# Fitting an antibody to archaeal ribosomal protein uS17

A lone tyrosine sits among valines and charged side chains on the strands of uS17, an archaeal protein of the small ribosomal subunit. These strands and nearby loops form the target site for an antibody Fv.

Target sequence: MSETRNIGIPVNPPKTSCNDPDCPFHGKLSVRGILLSGVVYKKKMNKTVVVENEHIVYVKKYKRYMRRRSRISAHLPPCIDADVGDRVRLGECRPLSKTVSFVVLEKMG

Starting design: VH: QVQLQESGPGLVKPSQTLSLTCSFSGFSFSDRGSLIGWIRQPSGKGLEWLAHILGVGIKSYNPSLKSRLTISKDTSKNQVSLKITSVTAADTAVYFCAHHHLIYGELDYWGQGTLVTVSS VL: DIQMTQSTSSLSASVGDRVTITCRASQSVYNYLNWYQQKPGKAVKLLIYYALMLQSGVPSRFSGSGSGTDYTLTISSLQQEDFATYFCQQHLSRLYTFGQGTKLEIK

Predicted structure:
């Protein structure tokens, strides 16, 4: 049984365990301090999700809020039960592939 | 022009099943982040979210009512339906359908609502 | 479940007043919060989305602020057409919940 390790980031850890070596809680993956959030837009077959967010930036030059949107491919550990439409928090990690350098840390809400 | 219109029976007897239909136009329900939800409001009271369904078919239900609720869609007819079983007088309310988008928060449109009265 | 609380159910004000309506969440909602306006006989209207963003077609006298658990809708100079009921709503979780509403009445 893998114990859920402290990843050094204030998130709600998963209640179930997994054997994924790329799990930040039950494997060896280190998570850097950059955190993002968004909505799971698409699930891929290889434990990868595409997460999209809209975040808001105040632009002093134009004295208004501006929307920014991004799509991020992230690893989804099996101990985190997230699906399309769920809001998730992501942490930056080492590149797991050419396109995946984030991992899902929690399902929000 | 985005439009949503609720239709329902108006009057339903206790213990029967309430069936509601939301007919919509003016947007694509095929977008992965699009959803249509049902909200109700008893007279003089607040709003209660009942259920929603994403364009991809994923459903969410209010857990306090989940055993009585069924949401479904018919994409070919641009309709979303809600059934509420075993109704009582507590189910008397105005019922709204609304379009939301999980990513594009400005995509938020409500119907005018339809009154449903549960009475003998 | 995330509870949304609007502690004031009714609020009296005059045309020209600055009005604030507050909403408190039982946990952080990370700006996944909308403000709605409801008038009798009219469809519910989105005013503010993502806690801060003014919806197209909504007058600039409306603004949203706050973060975490505490959020505020402000009307900077109240107009006759602003007398309505105002709801906050969270959509962080897939169970969306509303505040109880604040009815804004003419003084």
């Amino acid at each position: 049984m893998s114990e859920t390790r402290n990843i050094g980031i204030p998130v709600n850890p998963p209640k179930t365990s997994c054997n994924d070596p790329d799990c930040p809680f039950h494997g060896k993956l280190s998570v850097r301090g950059i955190l993002l959030s968004g909505v799971v837009y698409k699930k891929k077959m290889n434990k990868t999700v595409v997460v999209e967010n809209e975040h808001i930036v105040y632009v002093k030059k134009y004295k208004r809020y501006m929307r920014r949107r991004s799509r991020i491919s992230a690893h989804l550990p099996p101990c985190i039960d997230a699906d399309v439409g769920d809001r998730v928090r992501l942490g930056e990690c080492r590149p797991l592939s050419k396109t995946v350098s984030f991992v899902v840390l929690e399902k929000m809400g | 022009q985005v439009q949503l219109q609720e239709s329902g029976p108006g009057l339903v007897k206790p213990s029967q099943t309430l069936s509601l239909t939301c007919s919509f136009s003016g947007f694509s329900f095929s977008d992965r982040g699009s959803l249509i939800g049902w909200i109700r409001q008893p007279s003089g009271k607040g709003l209660e979210w009942l259920a929603h369904i994403l364009g991809v078919g994923i459903k969410s239900y209010n857990p306090s009512l989940k055993s009585r609720l069924t949401i479904s869609k018919d994409t070919s007819k641009n309709q979303v339906s809600l059934k509420i079983t075993s109704v009582t007088a507590a189910d008397t309310a105005v019922y709204f359908c609304a379009h939301h988008h999980l990513i594009y928060g400005e995509l938020d449109y409500w119907g005018q609502g339809t009154l449903v009265t549960v009475s003998s | 479940d995330i509870q949304m609380t609007q502690s004031t159910s009714s609020l009296s004000a005059s045309v020209g007043d600055r009005v604030t309506i507050t909403c408190r969440a039982s946990q952080s909602v990370y700006n996944y919060l909308n403000w709605y306006q409801q008038k009798p006989g009219k469809a519910v209207k989105l005013l503010i989305y993502y806690a801060l963003m003014l919806q197209s077609g909504v007058p600039s006298r409306f603004s949203g602020s706050g973060s975490g658990t505490d959020y505020t809708l402000t009307i900077s100079s109240l107009q006759q057409e602003d007398f309505a009921t105002y709801f906050c709503q969270q959509h962080l979780s897939r169970l969306y919940t509303f505040g109880q509403g604040t009815k804004l009445e003419i003084k």

All structures and effects on binding are computed estimates, untested by experiment. Numbering is sequential along each chain; antibody residues are marked VH or VL, and unmarked residues belong to the target. Each round mutates the reference, the best design so far.

## Round 1

Q: Is VH Gly33→Leu neutral for binding?

A: No, it brings a large predicted gain. Glycine in CDR-H1 makes no lasting contact, whereas leucine rests against Val39 and Tyr41, probably covering exposed hydrophobic surface. Neighbouring VH Arg32 also gains a hydrogen bond to the Tyr41 backbone. This becomes the reference.

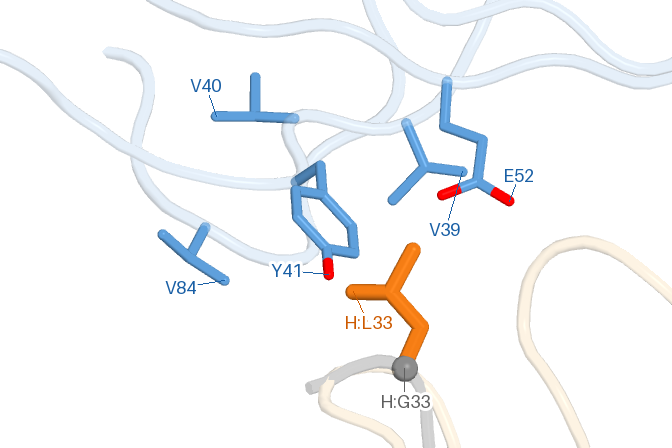
VH Gly33→Leu near Val39 and Tyr41, with the old residue gray, the new orange and the target blue. These views use one predicted model apiece and draw its polar contacts as dashes; the text follows the consensus of the predictions, so the two can differ.

## Round 2

Q: Quick check on VH Leu102→Gln: gain, loss, or wash?

A: A predicted loss. This CDR-H3 leucine touches Val39 and Gly85 and makes a backbone hydrogen bond with Arg87. Glutamine holds none of these, suggesting that a polar amide suits the patch poorly.

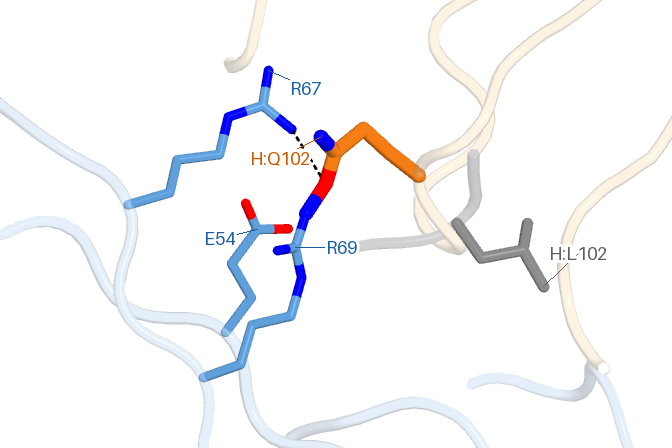
VH Leu102→Gln with Glu54, Arg67 and Arg69, the old binder overlaid on the new pose.

## Round 3

Q: Does binding survive VH Leu33→Gly + VH Tyr104→Arg + VL His91→Asp intact?

A: No, it is predicted to weaken sharply. Glycine gives up Val39 and Tyr41, and VH Arg104 puts a positive charge beside Arg69, where tyrosine offers a hydrogen bond. A new salt bridge from VL Asp91 to Arg87 apparently cannot compensate.

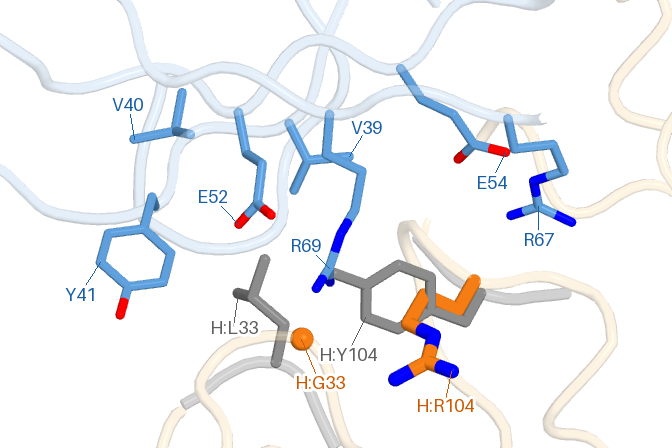
VH Leu33→Gly + VH Tyr104→Arg with Val39, Tyr41 and Arg69.

## Round 4

Q: Is VH Gly105→Pro a neutral change?

A: Yes, about neutral in the model. Neither residue holds on to the target, and CDR-H3 seems to tolerate the stiffer proline. The reference keeps glycine.

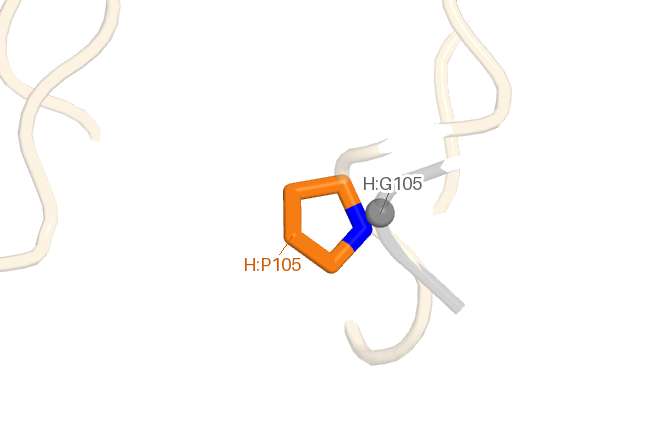
VH Gly105→Pro, with no target residue close enough to draw.

## Round 5

Q: VL His91→Lys: gain, loss, or wash?

A: A predicted wash, so histidine stays. This CDR-L3 position loses its side-chain hydrogen bond to Arg87 but keeps the backbone one, suggesting that the former is dispensable.

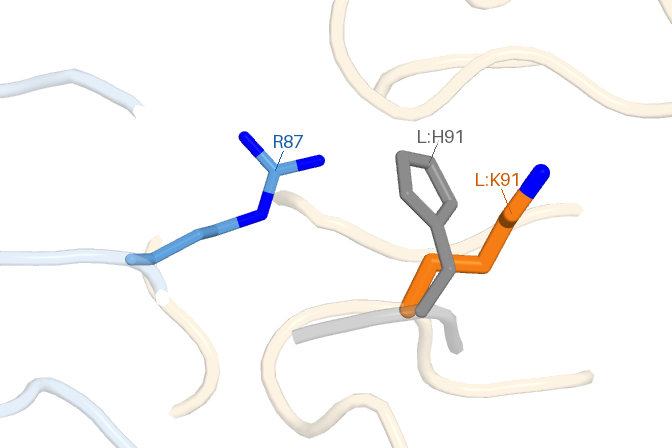
VL His91→Lys beside Arg87.

## Round 6

Q: Does binding survive VH Leu33→Ser intact?

A: No, predicted binding falls steeply. Small, polar serine probably cannot replace leucine against Val39 and Tyr41, though the modelled complex is too uncertain to assign new contacts.

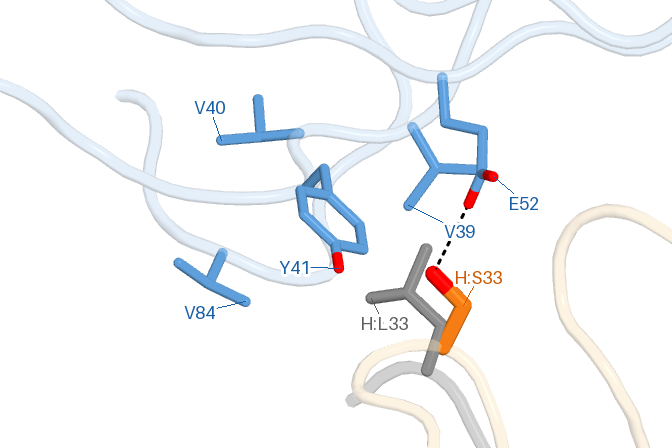
VH Leu33→Ser near Val39 and Tyr41.

## Round 7

Q: Is VH Arg32→Lys + VH Tyr104→Phe + VL Leu92→Arg neutral?

A: No, it is predicted to be very detrimental. VH Lys32 only grazes Tyr41, losing the hydrogen bond to its backbone. VH Phe104 still lies against Arg69 but lacks the hydroxyl to bond with it, and VL Arg92 keeps Met108 while losing Gly109. Any of these could contribute.

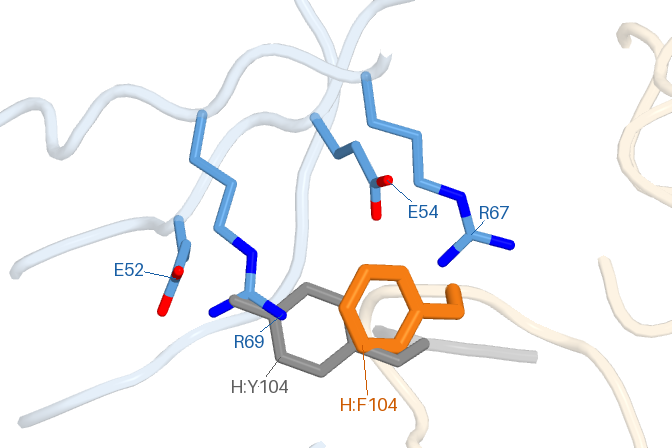
VH Tyr104→Phe among Glu54, Arg67 and Arg69.

## Round 8

Q: Quick check on VH Val56→Ala + VL Tyr32→Trp + VL His91→Lys: gain, loss, or wash?

A: A predicted gain, and all three enter the reference. In CDR-L1, tryptophan offers Arg87 a broader aromatic face than tyrosine, while VH residue 56 skims Val84 before and after. Elsewhere, VH Asp31 gains a salt bridge with Arg69, VH Leu33 reaches Glu52, and VH Leu54 meets Val84. Since VL Lys91 alone is neutral, the other mutations may matter more, but neither is isolated.

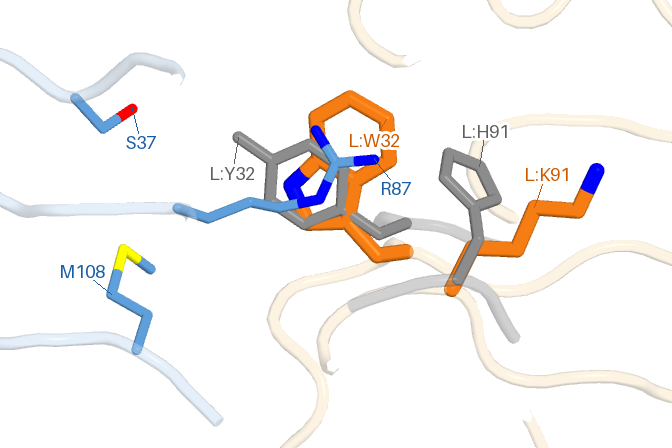
VL Tyr32→Trp + VL His91→Lys with Ser37, Arg87 and Met108.

## Round 9

Q: Does binding survive VL Arg94→Lys intact?

A: Yes, essentially intact in the model. Lysine preserves the salt bridge with Asp86, which probably matters more than the lost Gly85 contact. The bridge from VH Asp31 to Arg69 disappears at no evident cost. The reference keeps arginine.

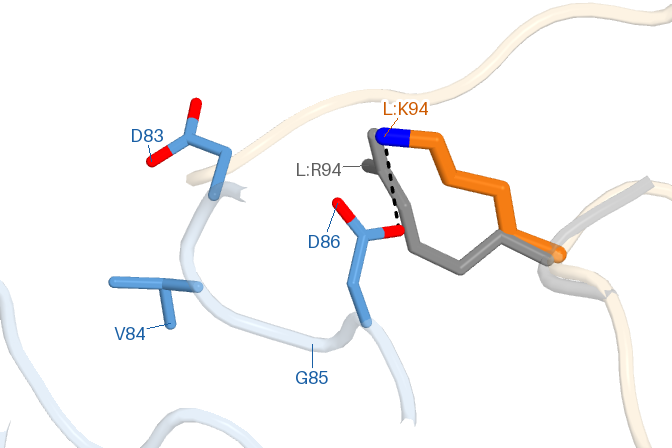
VL Arg94→Lys beside Gly85 and Asp86.

## Round 10

Q: Is VL Lys91→Ile + VL Leu92→His + VL Arg94→Gln neutral?

A: No, predicted binding suffers. The first two positions keep their contacts, but glutamine trades the Asp86 salt bridge for hydrogen bonds to Asp86 and the Gly85 backbone. The missing charge is a plausible cause, though untested alone.

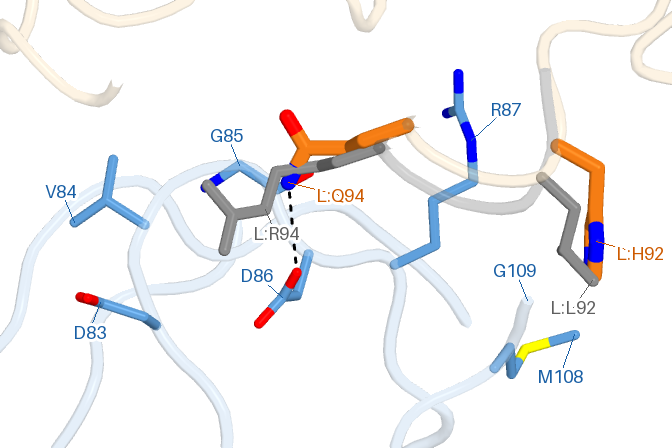
VL Leu92→His + VL Arg94→Gln with Asp86, Arg87 and Met108.

## Round 11

Q: VH Leu33→Val + VH Ile103→Met + VL Tyr49→Trp: gain, loss, or wash?

A: A computed wash, leaving the reference unchanged. The shorter valine retains only Tyr41, while methionine adds Asn53 and Glu54 to isoleucine's contacts, so the effects may offset each other. The VL framework mutation removes just a glancing contact with Arg67.

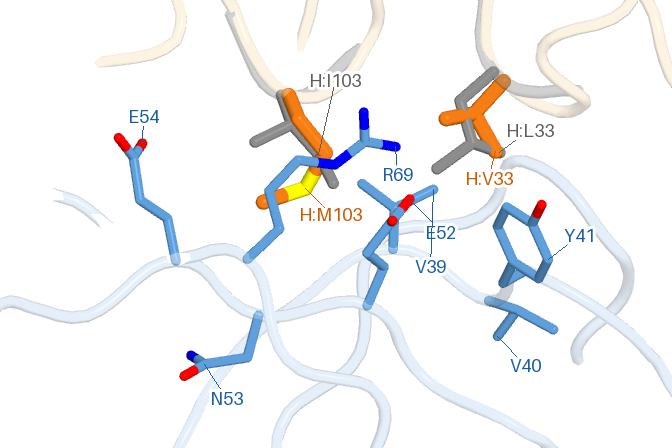
VH Leu33→Val + VH Ile103→Met with Val39, Tyr41, Glu52 and Glu54.

## Round 12

Q: Does binding survive VH Leu54→Ile + VH Ile58→Met + VH Ile103→Tyr intact?

A: No, it is expected to weaken. In CDR-H2, VH Ile54 stays on Val84, but VH Met58 moves to Asp83. VH Tyr103 leaves Val39 for more polar neighbours, including Asn53 and Arg69. Reduced cover for the two target valines may explain the loss.

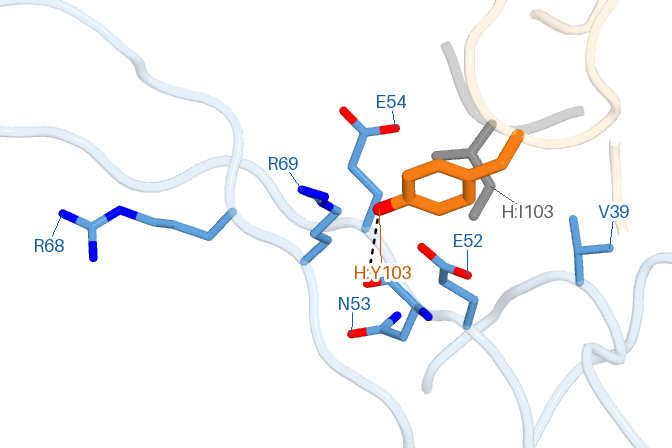
VH Ile103→Tyr with Val39, Glu52, Glu54 and Arg69.

## Round 13

Q: Is VH Leu102→Tyr neutral for binding?

A: No, the predicted loss is large. Tyrosine keeps leucine's contacts with Val39, Gly85 and Arg87, so these do not explain it. Its bulk may disturb the wider fit, since VH Leu54 loses Val84 and VH Asp31 loses Arg69.

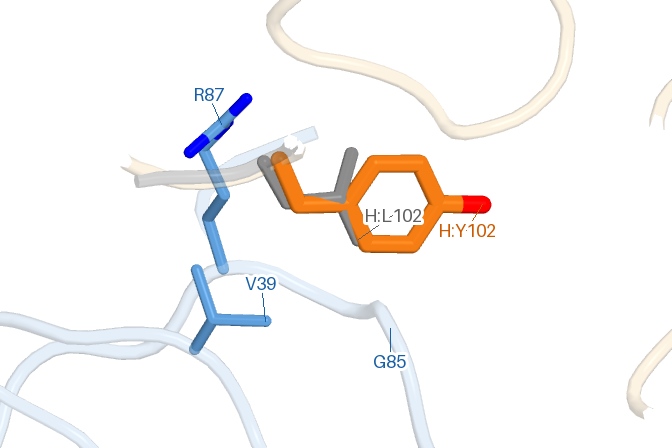
VH Leu102→Tyr with Val39, Gly85 and Arg87.

## Round 14

Q: Quick check on VH Arg32→Lys + VL Leu92→Phe + VL Arg94→Gly: gain, loss, or wash?

A: A heavy predicted loss. Lysine again drops the hydrogen bond to the Tyr41 backbone, and glycine abandons Gly85 and the Asp86 salt bridge. Phenylalanine adds contact with Arg87, apparently too little to make up the difference.

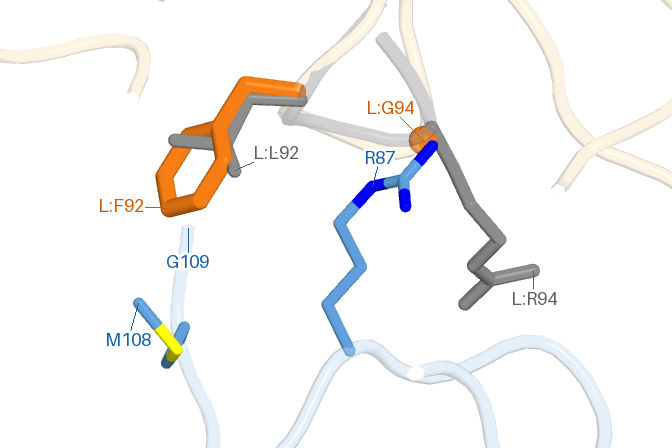
VL Leu92→Phe + VL Arg94→Gly with Arg87, Met108 and Gly109, the old binder overlaid on the new pose.

## Round 15

Q: Does binding survive VH Leu54→Val + VH Leu102→Asn + VL Trp32→Ser intact?

A: No, modelled binding weakens greatly. Valine falls short of Val84, asparagine only brushes Val39 and Gly85, and serine scarcely reaches Arg87. Thinner packing across these places is the likely cause.

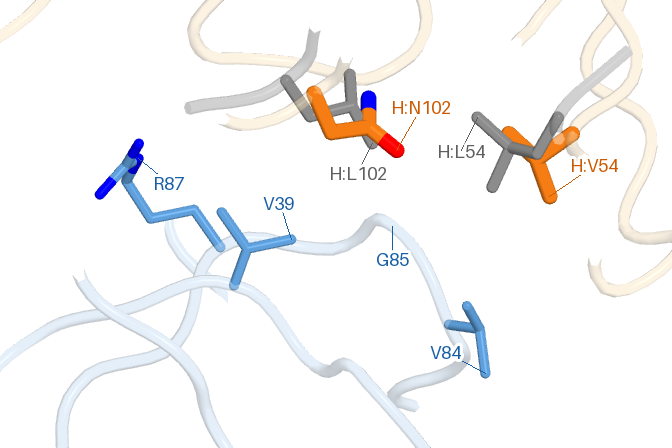
VH Leu54→Val + VH Leu102→Asn with Val39, Val84, Gly85 and Arg87.

## What uS17 wants from a binder

The best design comes from round 8 and carries VH Gly33→Leu + VH Val56→Ala + VL Tyr32→Trp + VL His91→Lys. It is predicted to bind far better than the start, with moderate confidence in the modelled interface.

Final design: VH: QVQLQESGPGLVKPSQTLSLTCSFSGFSFSDRLSLIGWIRQPSGKGLEWLAHILGAGIKSYNPSLKSRLTISKDTSKNQVSLKITSVTAADTAVYFCAHHHLIYGELDYWGQGTLVTVSS VL: DIQMTQSTSSLSASVGDRVTITCRASQSVYNWLNWYQQKPGKAVKLLIYYALMLQSGVPSRFSGSGSGTDYTLTISSLQQEDFATYFCQQKLSRLYTFGQGTKLEIK

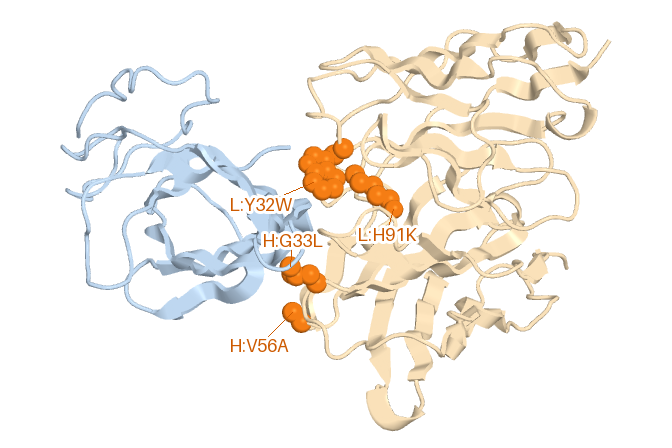
The final complex, with the target pale blue, the binder pale orange and side chains that differ from the start as orange spheres.

The predictions most clearly favor aliphatic side chains around Val39: leucine at VH 33, reaching Tyr41, and leucine at VH 102, reaching Gly85. They disfavor glycine or serine at the former, and polar amides or bulky tyrosine at the latter.

Combined mutations give more tentative support to VH Arg32 at the Tyr41 backbone, VH Tyr104 beside Arg69, a large aromatic at VL 32 against Arg87, and hydrophobic residues at VH 54 and 58 over Val84. Either arginine or lysine at VL 94 suits Asp86, while VH 105 and VL 91 allow some freedom. The models argue against removing the charge facing Asp86 or placing a positive one next to Arg69.